# Side-chain replacements in a minibinder against a bacterial NIPSNAP protein

A leucine on a helix, with arginines and a phenylalanine nearby, marks this site on a bacterial NIPSNAP domain-containing protein. The binder is a 91-residue minibinder. All structures and binding outcomes here come from computation, and none is measured.

Target: MLRVIHAYHVKPGIDEEAFVEWLDSQLDEVTRRFGCVGRKTWVFLDGFEGTYDRHKDIRRPRYLNEAFWVGEEAANNFRQWLLSPEGEPLRRRWFDSITDHTVLRYVDYEPARVVTDD

Starting binder: MEKLTAEELKEKLEDILDRFEELGIDVERYENPGAGYSYSVGDDFSVFYMAKNPDAKAMVQYRNEDGESDTTFVAPSELVSVLAEFLEKVQ

A model of the two together, with the target as the first chain:
Amino acid sequence: MLRVIHAYHVKPGIDEEAFVEWLDSQLDEVTRRFGCVGRKTWVFLDGFEGTYDRHKDIRRPRYLNEAFWVGEEAANNFRQWLLSPEGEPLRRRWFDSITDHTVLRYVDYEPARVVTDD
Amino acid sequence: MEKLTAEELKEKLEDILDRFEELGIDVERYENPGAGYSYSVGDDFSVFYMAKNPDAKAMVQYRNEDGESDTTFVAPSELVSVLAEFLEKVQ
């Protein structure tokens, strides 16, 4: 199982609620076409700051788009579509409306080699 | 601007990335032929591209004047110029 997270803030001047609703709906539609097995938009509630780095500010993401994929190939196919000319309308509005975008990909943790039956 | 093969593009990018390292700037490299190629230069600049689709855009993330990270998209053939421009800004 692959977990892919897009973290972001919405730019000042954008209708944030309308934009997040639009993006959530668009990603539901498109990622399903590429075999996404589940996704959700999360909004930041709270957290604790780590050690202050006086050489740069720490800014926690306002929103996360979380998506689950059976494997990397399915997620890579969505990414390739998004970067293609066909994905441009979604890509343009999405990334023109946000700042501080980060992509993080996680796989299941596999503990030290122990025989398991899934 | 010259047309570049995927191999020539990667070679030219590696040359520029080496220049950043010579300046003492950390370069993080992630290379997965199926998922793409990602290069992060310090804390303020990164590029990502997929080599196998010539119509796909490359992603460029950079820190703007307000200190926020913006994302823009360019043709992969423009990445050499983009990285070279950033190199001149940091010396």
């Amino acid at each position: 199982m692959l977990r892919v997270i897009h973290a972001y803030h919405v730019k000042p001047g954008i209708d944030e609620e309308a934009f997040v609703e639009w993006l959530d709906s668009q990603l539901d539609e498109v990622t399903r076409r590429f075999g996404c097995v589940g996704r959700k938009t999360w909004v930041f509630l709270d957290g604790f700051e780590g050690t202050y780095d006086r050489h740069k500010d720490i800014r926690r993401p306002r929103y996360l788009n979380e998506a689950f994929w059976v494997g990397e190939e399915a997620a890579n196919n969505f990414r390739q579509w998004l970067l293609s000319p066909e994905g441009e309308p979604l890509r343009r509005r999405w990334f023109d409306s946000i700042t501080d975008h980060t992509v993080l990909r996680y796989v299941d943790y596999e503990p030290a080699r122990v025989v398991t039956d899934d | 601007m010259e047309k570049l093969t995927a191999e020539e593009l990667k070679e030219k990018l590696e040359d520029i990335l080496d220049r950043f390292e010579e300046l003492g700037i950390d370069v993080e490299r992630y290379e997965n032929p199926g998922a793409g190629y990602s290069y992060s230069v310090g804390d303020d600049f990164s590029v990502f591209y997929m080599a196998k689709n010539p119509d796909a855009k490359a992603m460029v993330q950079y820190r703007n004047e307000d200190g926020e990270s913006d994302t823009t998209f360019v043709a992969p053939s423009e990445l050499v110029s983009v990285l070279a421009e950033f190199l001149e800004k940091v010396q």

The leucine is the target's L83. Its helical neighbors in the site include R79, Q80, R91 and F95, and a target loop running from I98 to H101 lies alongside a binder strand. Each mutant is compared with the baseline, the best design up to that point.

## 1. A56->R and E68->G

With A56->R and E68->G, the binder is predicted to bind far worse, and no reliable complex emerges. In the baseline, the binder's small loop residue A56 rests against target L83, while its E68 forms a salt bridge with target R59 and touches target T99. Arginine may crowd the first spot and glycine gives up the charge pair, but their effects cannot be separated here.

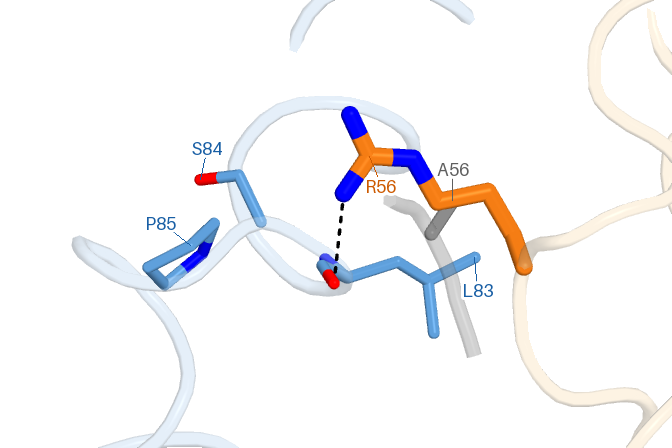
A56->R near target L83, S84 and P85, with the old side chain gray, the new one orange and target residues blue. In every panel, a dashed line is a polar contact in that particular model; only those that persist from model to model count as bonds in the text.

## 2. M50->F and F73->Y

The mutant carrying M50->F and F73->Y is far less likely to bind, by the model. Binder M50, on the third strand, originally lies across target R79, Q80 and L83, and binder F73, on the fifth, meets target L83, R91 and F95. The mutant has no dependable placement. Either the stiff new ring or the added hydroxyl could disturb the fit around the target leucine.

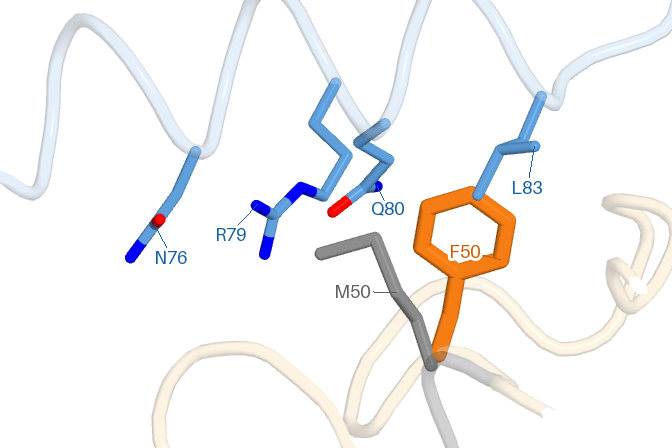
M50->F overlaid on the earlier design's pose, with target N76, R79, Q80 and L83.

## 3. P33->S

P33->S leaves predicted binding about the same. The binder's loop proline has no consistent target contact, whereas serine hydrogen-bonds through its backbone to target N76. Meanwhile binder G34 loses its backbone bond to N76, and binder A35 and M50 lose their contacts with target R79. The loop seems to trade one arrangement for another, and the baseline stays.

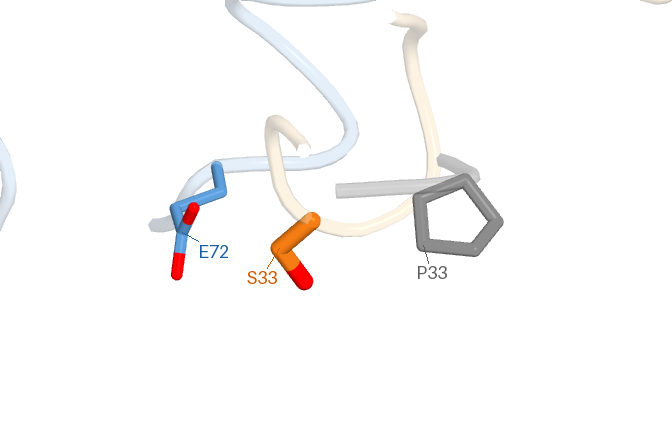
P33->S near target E72, with the old binder overlaid on the new pose.

## 4. F73->Y

F73->Y alone is predicted to bind far worse, with no trustworthy arrangement on the target. Tyrosine adds only a hydroxyl to the ring that sits among target L83, R91 and F95, which suggests a closely fitted, nonpolar contact. This replacement is enough to account for mutant 2, leaving the effect of M50->F unknown.

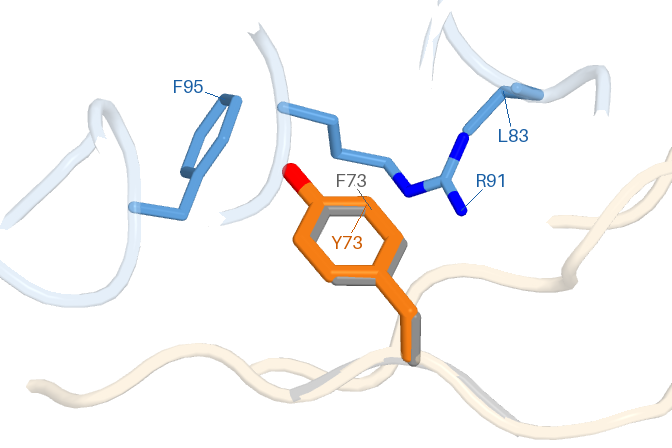
F73->Y superimposed on the earlier design's pose, with target L83, R91 and F95.

## 5. F73->Q

F73->Q makes the binder much less likely to bind, by the model, and its position on the target becomes uncertain. Glutamine puts a flexible, polar amide where the phenyl ring was. It probably cannot supply the broad greasy surface that target L83, F95 and the aliphatic stem of R91 meet in the baseline.

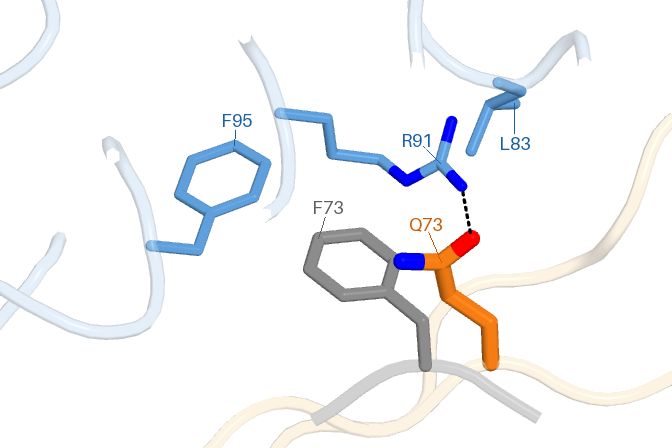
F73->Q beside target L83, R91 and F95.

## 6. M50->I and K57->R

Together, M50->I and K57->R are predicted to bind far worse. Binder I50 keeps target Q80 and L83 but no longer reaches R79. In the binder's loop, R57 preserves the backbone-to-backbone hydrogen bond with target L83 and adds contact with target R91, while binder A35 loses its bond to R79. These modest shifts do not explain so large a drop. Isoleucine's branching next to the backbone, or a guanidinium beside a target arginine, may contribute.

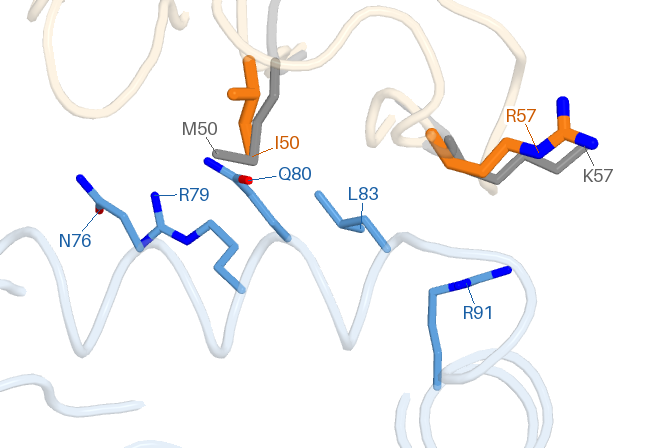
M50->I and K57->R with target N76, R79, Q80, L83 and R91.

## 7. A56->R and E68->A

Pairing A56->R with E68->A gives a mutant far less likely to bind, by the model, and without a credible complex. Alanine restricts the binder strand more than glycine does, but still cannot pair with target R59. As in mutant 1, that loss comes with a bulky charge where alanine meets target L83, so either could be responsible.

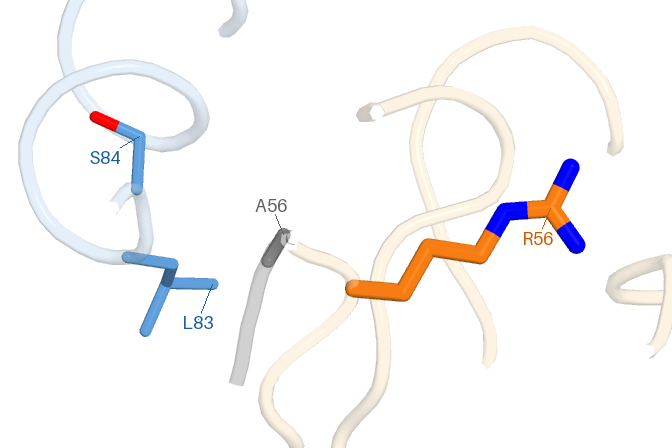
A56->R overlaid on the earlier design's pose, with target L83 and S84.

## 8. G34->N and M50->H

The binder with G34->N and M50->H is predicted to bind much worse, and it finds no settled position. Binder G34 originally hydrogen-bonds through its backbone to target N76, and a side chain there may alter the loop's shape. Histidine also brings a polar ring to the spot where methionine covers target L83. Neither replacement is isolated.

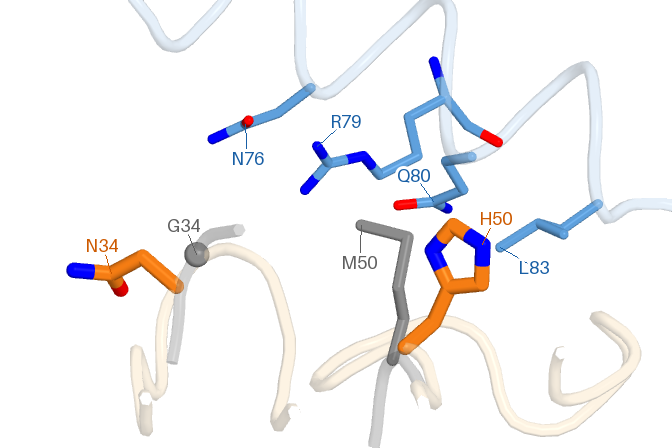
M50->H and G34->N superimposed on the earlier design's pose, with target N76, R79, Q80 and L83.

## 9. F73->L

By the model, F73->L is far less likely to bind, and no reliable interface forms. Leucine is hydrophobic, but it is shorter than phenylalanine and has no flat face. Taken with tyrosine and glutamine, this suggests that the space among target L83, R91 and F95 selects for both the shape and the nonpolar character of a plain phenyl ring.

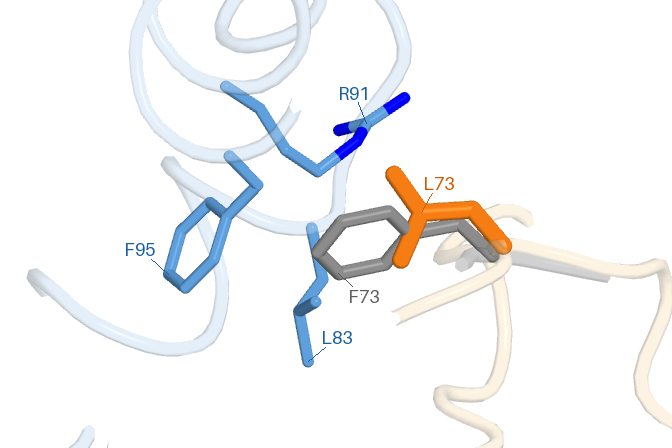
F73->L laid over the earlier design's pose, with target L83, R91 and F95.

## 10. M59->L

M59->L is predicted to bind worse. From the binder's fourth strand, methionine extends to target F95 and H101, whereas leucine makes no lasting contact with the target. The two are similarly hydrophobic, so the likely difference is reach: the shorter, branched side chain falls short of the target surface.

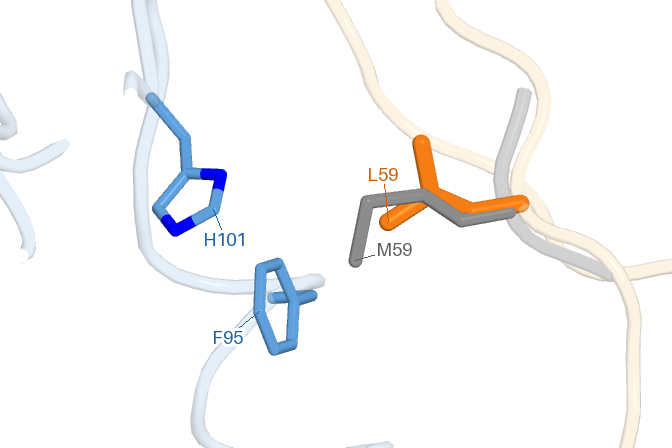
M59->L near target F95 and H101.

## 11. D43->N

With D43->N, the binder is predicted to bind better. The aspartate, in a binder loop, forms a salt bridge with target K56, and the neutral asparagine has no regular target contact. The contacts do not explain the gain, although they suggest that this salt bridge is dispensable. D43->N is carried forward as the new baseline.

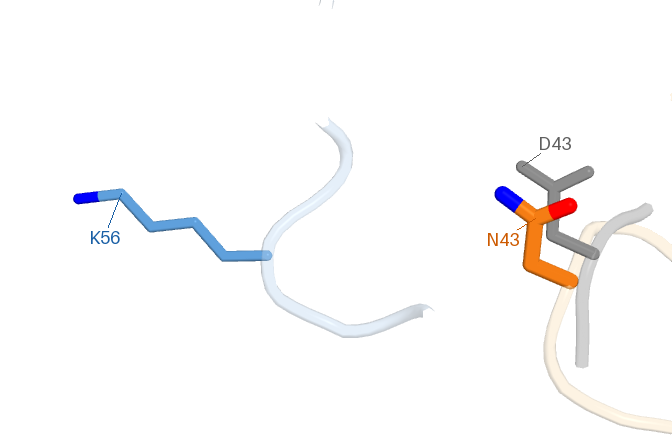
D43->N with target K56.

## 12. D55->E and E68->G

The combination of D55->E and E68->G is less likely to bind, by the model. Binder D55 only grazes target L83, S84 and P85 in this baseline, and the longer glutamate settles against P85. Binder G68 gives up the salt bridge to target R59 and the contact with T99, merely brushing D100. Binder S69 and D70 gain hydrogen bonds to target T99, while A35 loses its bond to R79.

The missing charge pair is a plausible cost. Still, a defined complex survives with E68->G, which hints that A56->R is the more disruptive replacement in mutants 1 and 7, although the baseline differs.

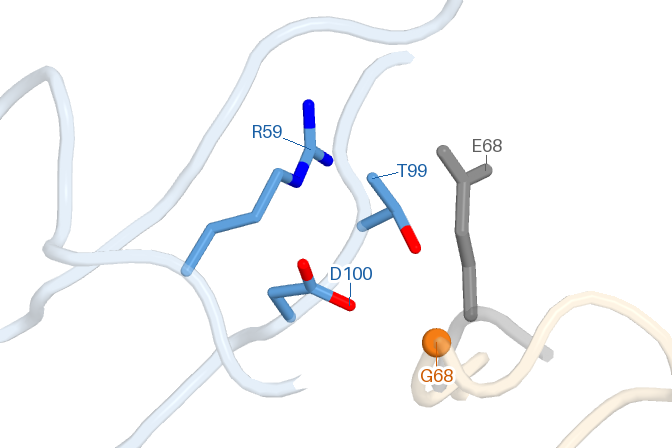
E68->G with target R59, T99 and D100.

## 13. N53->H and M59->E

Predicted binding is essentially unchanged by N53->H and M59->E. In the binder's loop, H53 keeps asparagine's contact with target Q80 and adds a hydrogen bond to it. Binder E59 leaves target F95 and H101 to touch L83 and form a salt bridge with R79, and binder A35 loses its bond to that arginine. New polar contacts may offset the lost nonpolar ones, though each replacement's share is unknown. Neither is kept.

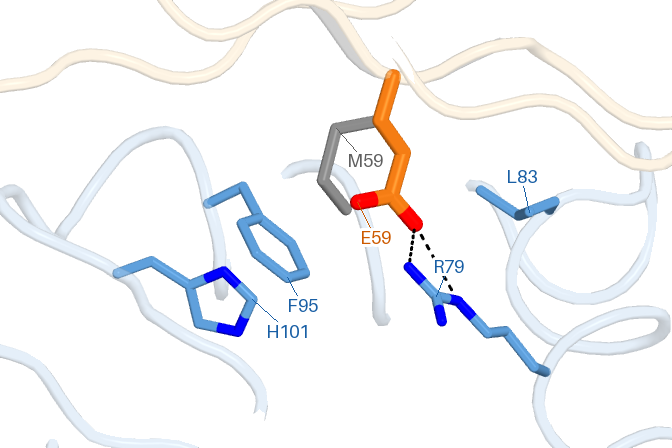
M59->E among target R79, L83, F95 and H101.

## 14. Q61->E

Q61->E is predicted to bind far worse. On the binder's fourth strand, glutamine hydrogen-bonds to both the backbone and the side chain of target H101. Glutamate still touches the histidine and bonds to its side chain, but loses the backbone bond, and binder A35 again lets go of target R79. The likely cause is that an amide can donate a hydrogen bond to a backbone carbonyl, while a similarly shaped carboxylate cannot.

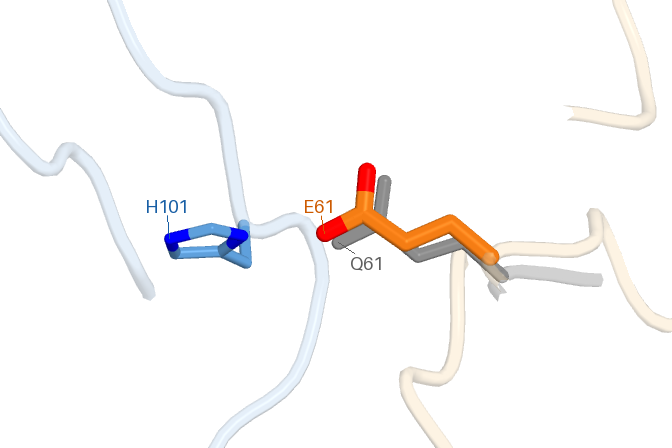
Q61->E next to target H101.

## 15. F48->H and F73->Y

A mutant with F48->H and F73->Y is much less likely to bind, by the model, and cannot be placed with confidence. Binder F48, on the third strand, normally covers target R79 and L83, so both aromatic contacts with the leucine become more polar. Because F73->Y is so damaging alone in mutant 4, little can be inferred about the histidine.

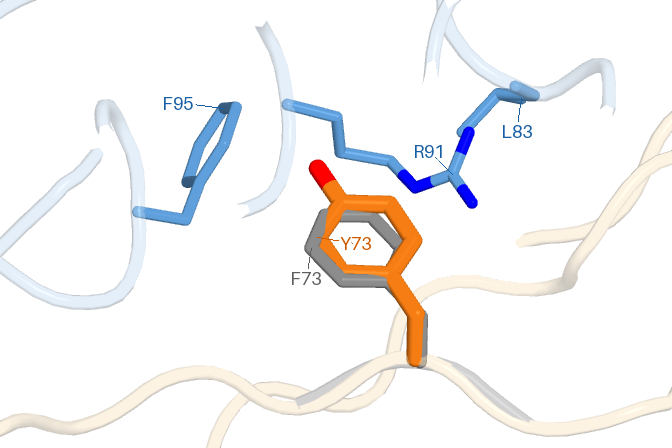
F73->Y overlaid on the earlier design's pose, with target L83, R91 and F95.

## 16. T71->N

For T71->N, the prediction is far worse binding, with no convincing complex. Threonine sits on the binder's fifth strand against target F95. Its branched side chain favors strands and offers a methyl group to an aromatic neighbor. Asparagine has neither property, so it may unsettle the strand, the contact or both.

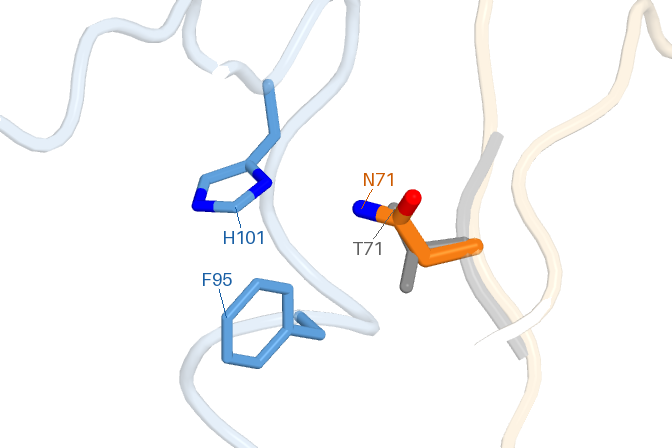
T71->N superimposed on the earlier design's pose, with target F95 and H101.

## 17. M50->L and K57->V

M50->L with K57->V is predicted to bind better. Binder L50 retains target Q80 and L83 and gives up R79. Binder V57 keeps the backbone bond to target L83 and the contact with R91 that lysine makes in this baseline, and now also presses against L83. Binder N32, G34 and A35 lose their hydrogen bonds to target E72, N76 and R79, respectively.

Closer nonpolar cover of the target leucine, with one less positive charge near R91, may outweigh those losses. Mutant 6 also loses its R79 contacts, so that loss is unlikely to explain its drop. The credit here belongs to the pair, and both replacements join D43->N in the baseline.

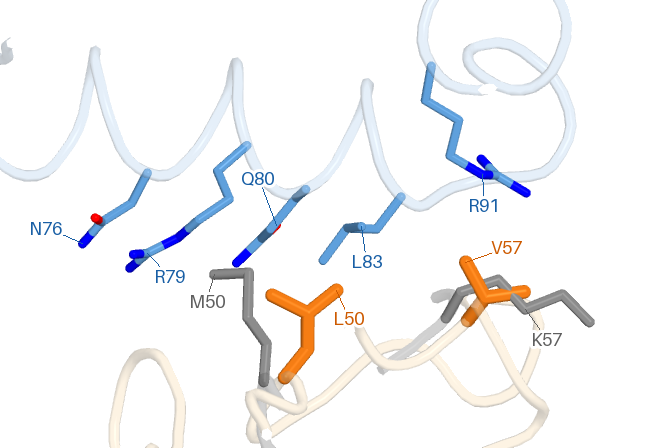
M50->L and K57->V with target N76, R79, Q80, L83 and R91.

## 18. F48->D and S69->T

With F48->D and S69->T, the binder is less likely to bind, by the model. Binder D48 forms a salt bridge with target R79 but abandons the ring's contact with L83. On the fifth strand, binder T69 preserves the backbone pairing with target D100 and adds a bond to T99. Binder D70 also bonds to T99, while E68 loses contact with it. The added polar bonds may not repay uncovering the target leucine, though neither replacement is tested alone. The baseline stands.

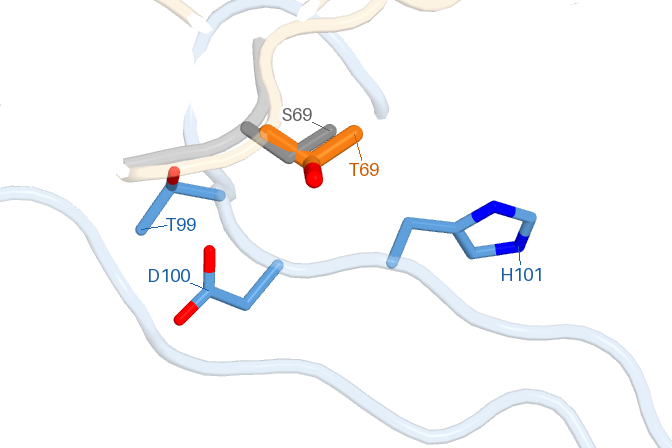
S69->T alongside target T99, D100 and H101.

## The resulting design and its target

The best design carries D43->N, M50->L and K57->V. It is predicted to bind better than the starting binder, and its modelled interface is confident.

Final binder: MEKLTAEELKEKLEDILDRFEELGIDVERYENPGAGYSYSVGNDFSVFYLAKNPDAVAMVQYRNEDGESDTTFVAPSELVSVLAEFLEKVQ

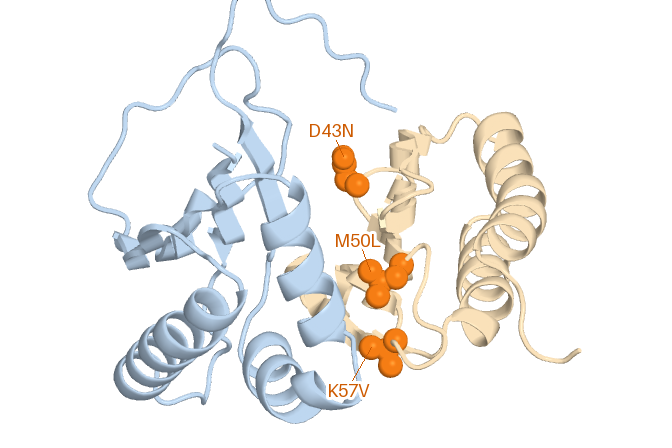
The whole final complex, with the target pale blue, the binder pale orange and side chains that differ from the start as orange spheres.

The predictions favor a fitted, nonpolar surround for target L83, supplied by binder F48, L50, A56, V57 and F73. The clearest preference is phenylalanine at binder position 73, which also meets target R91 and F95. Next to F95, they favor the binder's branched T71 and the reach of its M59. The polar anchors are binder Q61, whose amide bonds to target H101, and the backbones of binder V57 and S69, paired with target L83 and D100. Binder E68 appears worth keeping for target R59, whereas the bonds to target K56, E72 and N76 appear expendable.

The predictions argue against tyrosine, glutamine or leucine at binder position 73, leucine at 59, glutamate at 61 and asparagine at 71. On evidence from paired replacements only, they also discourage arginine at binder position 56 and trading the ring at 48 for a charge.